The target is a DUF3343 domain-containing protein from Aminiphilus.

Target sequence: MPLTSVPWVYALFVTASDGMRLAAELKRRGTACTLCPTPRHLAKSCGLALRFAPEDEAAVRAAASSVAVEARYVREASEERGLAP

Starting nanobody, numbered sequentially along its chain: QVQLQESGGGLVQAGGSLRLTCALSERIFKIFFAGWFRQPPGKEREFVASLSVSGGDVHYTDSVKGRFTISRDNAENTLYLQMNSLKTEDTAVYYCAAISFKPDSGNEFSFYWGQGTQVTVSS

Folding the sequences together gives this model.
């Protein structure tokens, strides 16, 4: 069933530049992630977020540390409904 | 494929000005955000300025406020960075960047970088 949700982790940023820097480093490392609009229920000041699978969180955090990007990480609950705006 | 093309870099004396230009490909679907980053020698790429498509959100890093101005010409599909009162610490490769919606997804962005243009500020 391609419509079932996949649990996600979101990295959230104070600035869009931090999100873009981390995304660039993750691409260089070959770590899977998706640059996306910040989900509305998680929104703060920045509308840019990174979405990735929970099993990749350690790699994402390592990349963020290596480029000195501060991020807040939010794990979605394991629900069958996808992430809604 | 090159979707963003920077120009206008070069060597300039401190206190001088340069205008960077970024040509944005018509193939980029629905730009959400565009901006400039720079990579100083031996440092990580850092944010300089950004402009939302609506024009309502303009942001600058603190070190360039009052000296740099980002602007956009929708008719020419061009992004500009006017850099005044240049300092030696502004020496860097400057990159144009754009974030667009993916054509078949409202929940994902495509991210584009230019190839960069060197700006060197001498005293």

Nothing here was measured: every structure and outcome is a computed prediction.

Does I99→M make this binder stickier to the target? In the first trial, I99 of the binder's CDR3 starts out against the target's M20, L35 and L48. No, it is predicted to be far less sticky. No reliable binding pose emerges. Methionine is also hydrophobic, so the site probably needs isoleucine's compact, branched shape as well as its greasiness.

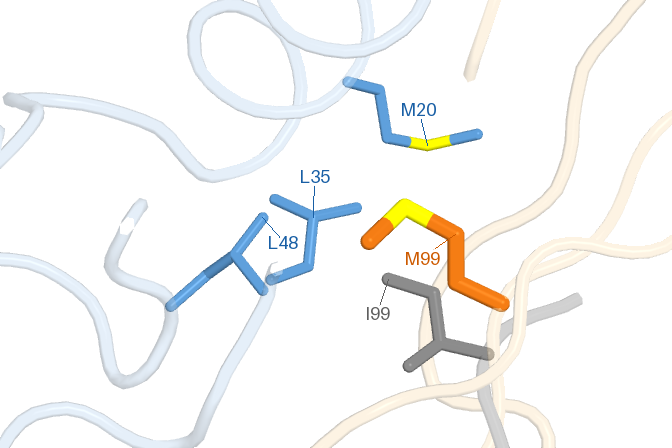
I99→M beside target M20, L35 and L48, with the old side chain gray, the new one orange and target residues blue. Dashes in these pictures mark polar contacts in a single prediction; the text follows the consensus of the predictions, so the two can differ.

Suppose K30→G, D57→S, I99→V and N107→G were present. Would this become a poorer binder? K30 in CDR1 and D57 in CDR2 have no lasting target contact, I99 meets the target's hydrophobic patch, and N107 in CDR3 grazes target C36, P37 and R51. Yes, a much poorer one is predicted, with no dependable pose. The shorter valine may underfill the patch, but the mutations cannot be judged separately.

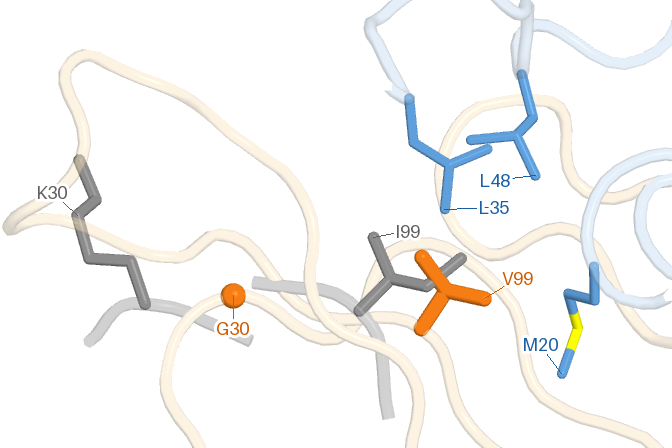
I99→V and K30→G, with target M20, L35 and L48.

What's the likely effect of F109→K? This CDR3 phenylalanine lies on target L35, C36, P37 and L48, and its backbone hydrogen-bonds to that of L35. Likely a large loss in binding. The model cannot place the binder with confidence, plausibly because lysine brings a charge to a nonpolar surface that the ring used to cover.

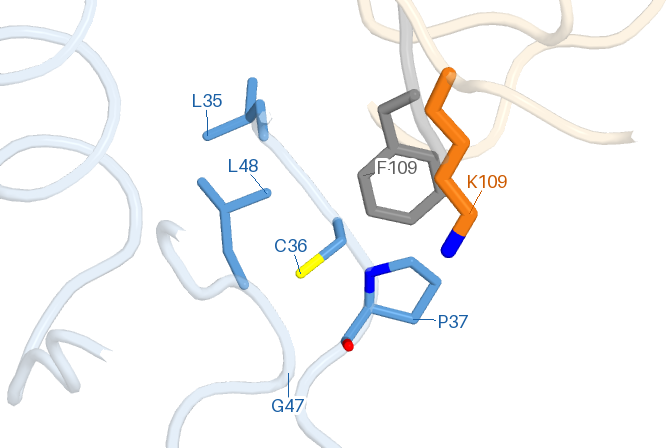
F109→K overlaid on the earlier pose, with target L35, C36, P37, G47 and L48.

Could you say whether the binder attaches better after F111→T? F111, also in CDR3, rests on target L35. No, it is predicted to attach less well. The pose becomes uncertain, and threonine is probably too small and polar to replace the ring against leucine.

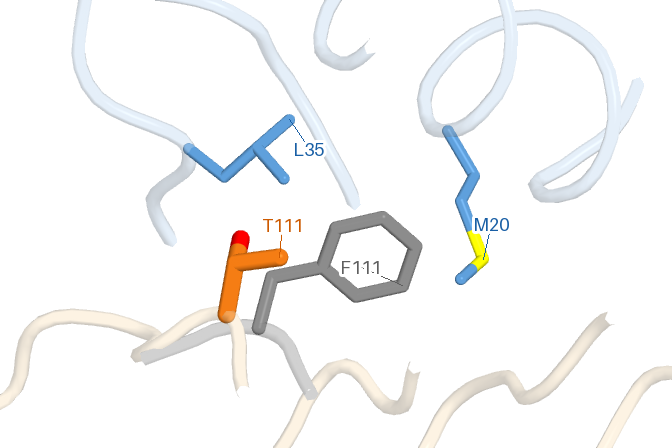
F111→T, with target M20 and L35.

Is F111→R worth making, at that same contact with target L35? Probably not; binding is predicted to fall sharply. Again no trustworthy pose appears. Arginine has the reach that threonine lacks, yet fares worse, suggesting that charge is especially unwelcome here.

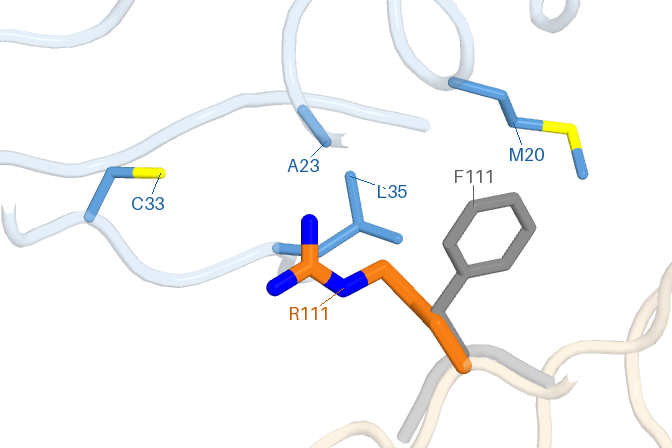
F111→R overlaid on the earlier pose, with target M20, A23, C33 and L35.

Does N107→R make the binder stickier? The asparagine only brushes target C36, P37 and R51. No, it is predicted to be about equally sticky. Arginine brushes the same residues, so this position seems peripheral. Elsewhere, binder F101 settles on target P37, while binder E44 comes near the like-charged target E25. The starting sequence remains the best design so far.

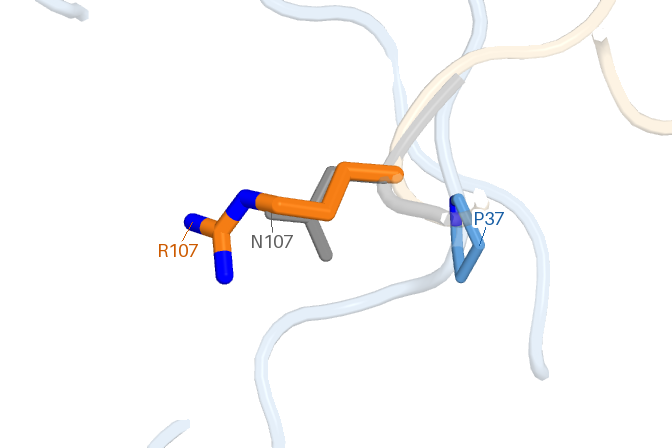
N107→R, with target P37.

Suppose F33→Y, I99→K, F109→W and F111→L were present. Would the binder be poorer? F33 in CDR1 touches target A16 and M20, while the three CDR3 residues gather around target L35. Yes, far poorer in the prediction, and without a credible pose. A lysine among the hydrophobic contacts of position 99 is a reasonable suspect, though this trial does not isolate it.

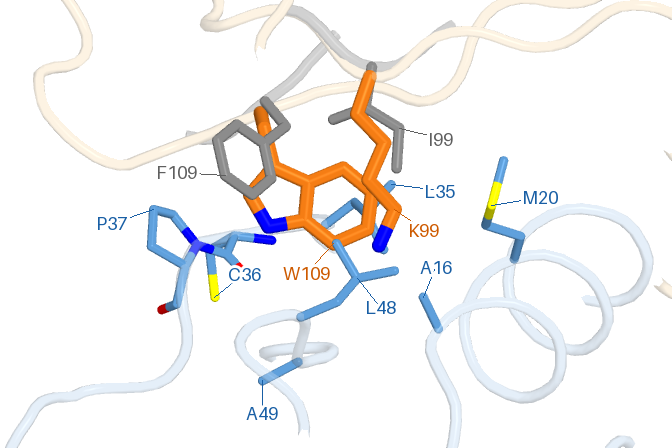
F109→W and I99→K overlaid on the earlier pose, with target residues including M20, L35, P37 and L48.

What's the likely effect of E108→W? This CDR3 glutamate leans on target T34 and forms a salt bridge with target R51. Likely no real change in binding. Tryptophan lies against T34, C36 and R51, and binder F111 picks up target K27. The added packing may offset the lost salt bridge, but the mutation is not kept.

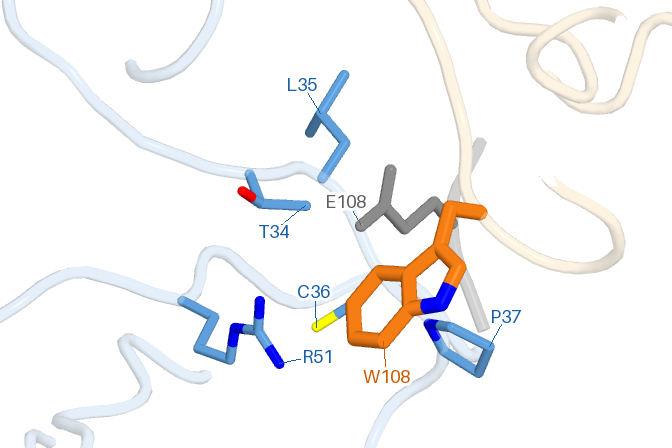
E108→W, with target T34, L35, C36, P37 and R51.

Would you say the binder attaches better after F32→L? F32 sits in CDR1 without any steady hold on the target. Yes, it is predicted to attach far better, and this becomes the best design so far. Leucine makes no steady contact either, but neighboring F33 now reaches target L48. The contacts hardly explain so large a gain; the smaller side chain may let the loop settle differently.

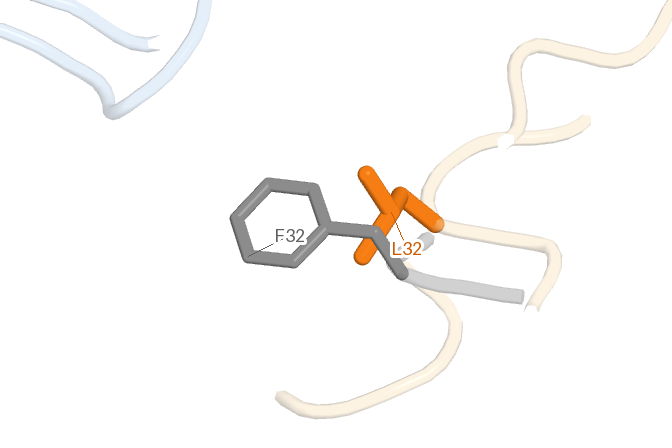
F32→L, with no target residue near enough to draw.

Consider F33→V, where the ring now touches target A16 and L48. Is it worth it? Probably, yes. A gain in binding is predicted, and V33 joins L32 in the best design so far. Valine contacts target A16 and M20. Binder S50 now packs against and hydrogen-bonds to target S17, and F111 reaches target K27, while framework residues F37 and F47 lose target R21 and S17, respectively. A smaller hydrophobic side chain may let the target's helix seat more comfortably.

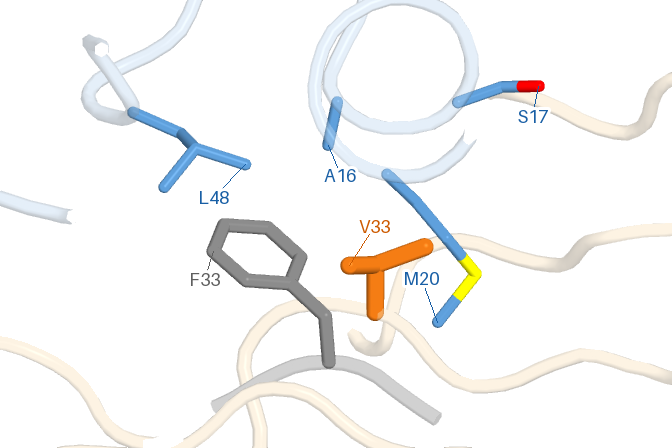
F33→V, with target A16, S17, M20 and L48.

Does F111→R make this updated binder stickier? The ring now spans target M20, A23, A24, K27 and L35. No, it is predicted to be much less sticky, with no convincing pose. As before, a charge probably suits this largely nonpolar surface badly, and the target's K27 could add repulsion.

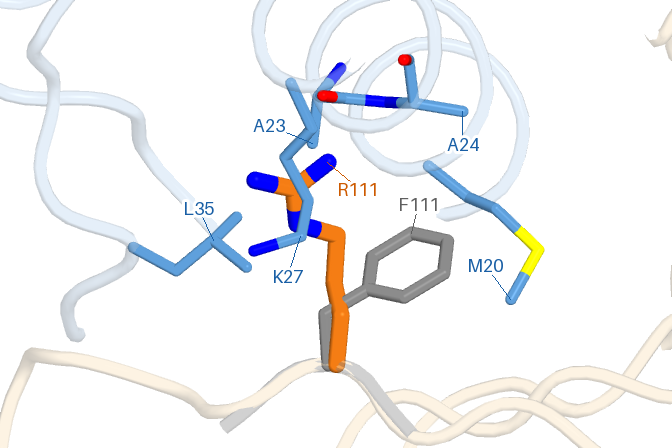
F111→R overlaid on the earlier pose, with target M20, A23, A24, K27 and L35.

Suppose D57→N, I99→G, N107→P and F109→E were present. Would the binder be poorer? D57 skims target T15, N107 skims C36, P37 and R51, and I99 and F109 cover the patch around L35 and L48. Yes, a far poorer binder is predicted, and its pose shifts. N57 and E109 have no steady contact, G99 scarcely reaches L35, and P107 lands on target A32 and C33. Binder F101 moves onto target C36 and P37, while V33 loses target A16 and E44 loses its salt bridge with target R28. Removing two hydrophobic anchors together is a plausible cause.

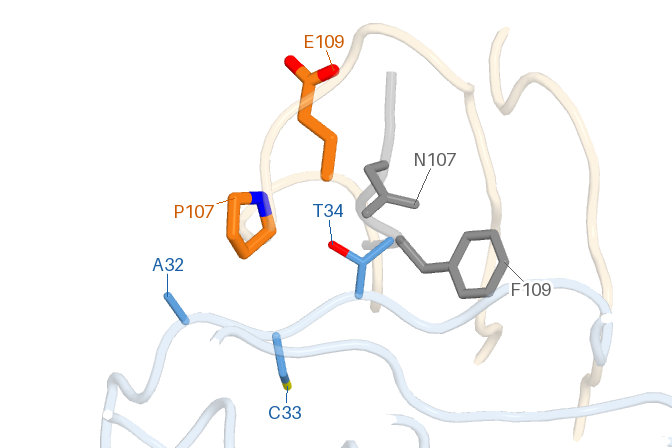
F109→E and N107→P, with target A32, C33 and T34 and the earlier binder overlaid on the new pose.

What's the likely effect of S52→E, K102→S, G106→P and N107→G? S52 in CDR2 and K102 and G106 in CDR3 make no steady contact, and N107 only grazes target C36, P37 and R51. Likely a gain in binding, and all four enter the best design so far. E52 packs on target T15 and A16 and hydrogen-bonds to the backbone of A16 and S17, as well as to the S17 side chain. Binder S50 stops packing on S17. S102 and P106 stay clear of the target, and G107 remains marginal. A carboxylate suits the exposed backbone NH groups at the start of a helix, making E52 an attractive explanation, though it is never tested alone.

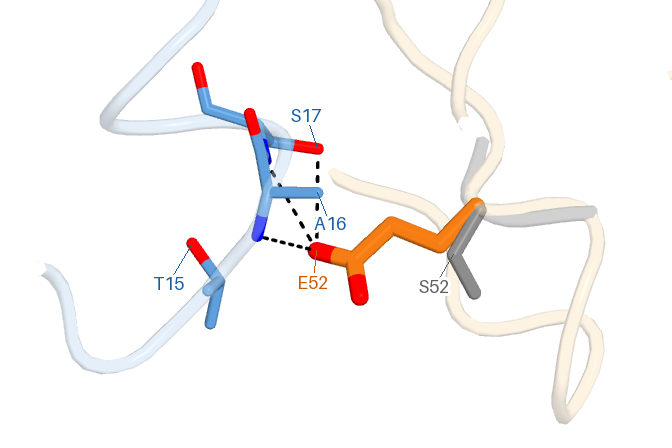
S52→E, with target T15, A16 and S17.

Could you say whether the binder attaches better after G107→A? Glycine lightly touches target L35, C36, P37 and R51. No, it is predicted to attach about as before, so G107 stays. Alanine grazes C36, P37 and R51, again suggesting that this side chain contributes little.

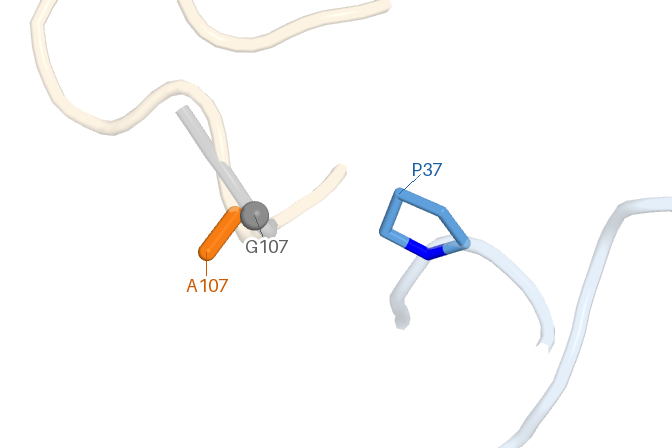
G107→A, with target P37.

Are A34→V, E52→D, F109→L and F111→R worth making together? A34 in CDR1 brushes target M20, E52 caps the helix at A16 and S17, F109 covers L35, C36, P37 and L48, and F111 bridges the helix and L35. Probably not; binding is predicted to drop steeply. V34 and L109 keep their predecessors' contacts. D52 retains the bonds to the target's backbone but loses T15 and the S17 side chain, and R111 holds only L35. The salt bridges from binder E44 and E108 disappear, as does binder W113's contact with target A24. R111 is the leading suspect, given its results alone, but the others may contribute.

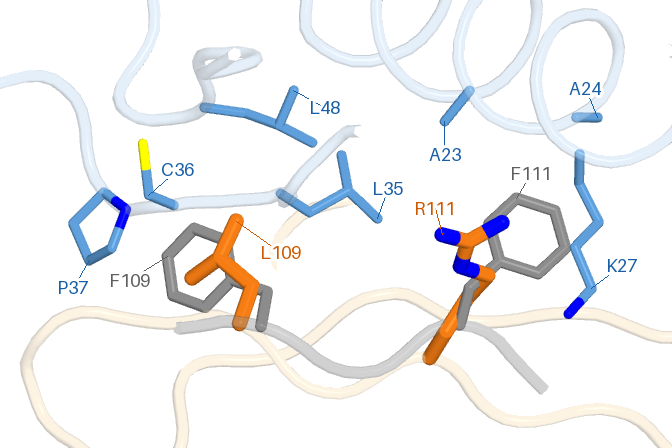
F109→L and F111→R, with target A23, A24, K27, L35, C36, P37 and L48.

Does I99→Y make the binder stickier? Isoleucine still nestles among target M20, L35 and L48. No, far less sticky is the prediction, and no firm pose is found. Tyrosine's bulky ring and hydroxyl probably fit badly. Together with the methionine result, this points to a site that is particular about shape.

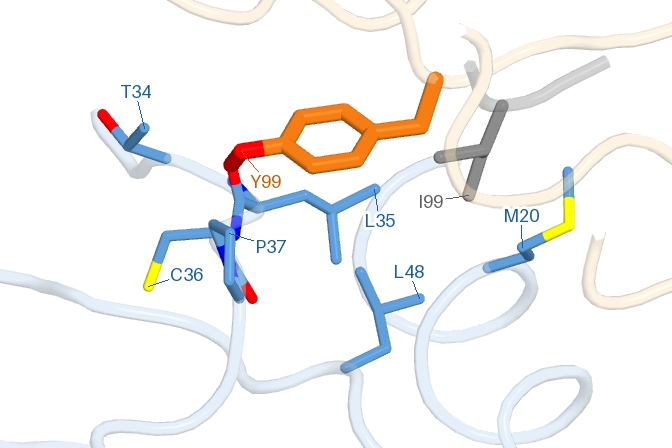
I99→Y, with target M20, T34, L35, C36, P37 and L48.

Suppose G35→M were present. Would the binder be poorer? This glycine at the end of CDR1 makes only faint contact with target M20. Yes, it is predicted to be much poorer, with no reliable pose. The absence of a side chain may leave room for M20, which an added methionine would crowd.

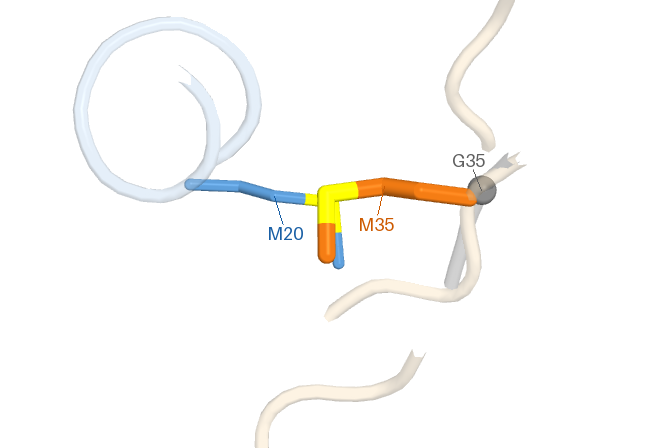
G35→M overlaid on the earlier pose, with target M20.

What's the likely effect of A97→W, I99→R, F109→K and F111→W? A97, at the base of CDR3, grazes target M20, and the others form the hydrophobic cluster around target L35. Likely a large loss in binding. The model settles on no clear pose. Added bulk and charge could both interfere, and K109 alone already brought a large predicted loss in the starting design.

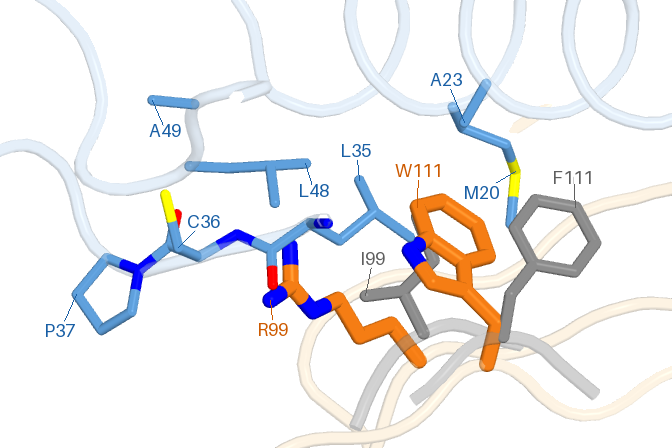
F111→W and I99→R overlaid on the earlier pose, with target residues including M20, A23, L35 and L48.

Would you say the binder attaches better after F109→D? The phenylalanine still lies across target L35, C36, P37 and L48, with its backbone bonded to L35. No, it is predicted to attach less well. Aspartate leaves that patch for a salt bridge with target K27, and binder F101 takes over L35, C36 and P37. Binder E52 loses its hydrogen bond to target S17, and E108 loses target T34 and R51. The substitute contacts apparently fall short of what the original ring provides.

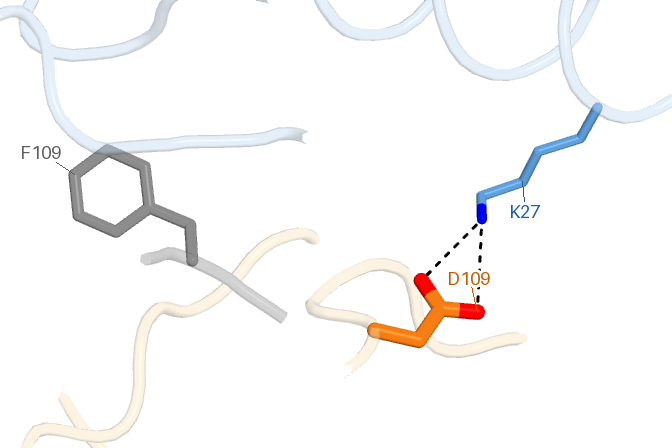
F109→D, with target K27 and the earlier binder overlaid on the new pose.

The best design overall carries F32→L, F33→V, S52→E, K102→S, G106→P and N107→G. It is predicted to bind far better than the starting nanobody, with a confidently modelled interface.

Final sequence: QVQLQESGGGLVQAGGSLRLTCALSERIFKILVAGWFRQPPGKEREFVASLEVSGGDVHYTDSVKGRFTISRDNAENTLYLQMNSLKTEDTAVYYCAAISFSPDSPGEFSFYWGQGTQVTVSS

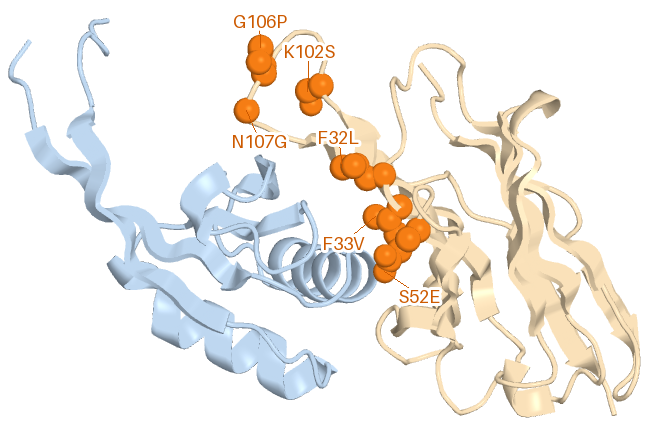
The final complex, with the target pale blue, the binder pale orange and the changed side chains as orange spheres.

Against this target, the predictions favor close hydrophobic packing around its M20, L35 and L48. The binder supplies this with a branched isoleucine at 99, a phenylalanine at 109 whose backbone pairs with target L35, and a phenylalanine at 111 reaching from L35 to the helix. Framework residues F37, F47 and W113 add packing along that helix. In CDR1, the predictions prefer leucine at 32 and valine at 33 to phenylalanine, and glycine at 35 to methionine.

Polar contacts surround this core. Binder E52 caps the helix at target A16 and S17, with S50 and H59 also meeting S17, while binder E44 and E108 pair with target R28 and R51. Position 108 also accepts tryptophan, and 107 tolerates both small and large side chains. The predictions argue against charge at 109 or 111, a small polar residue at 111, bulk at 35, and replacing I99, even with another hydrophobic residue.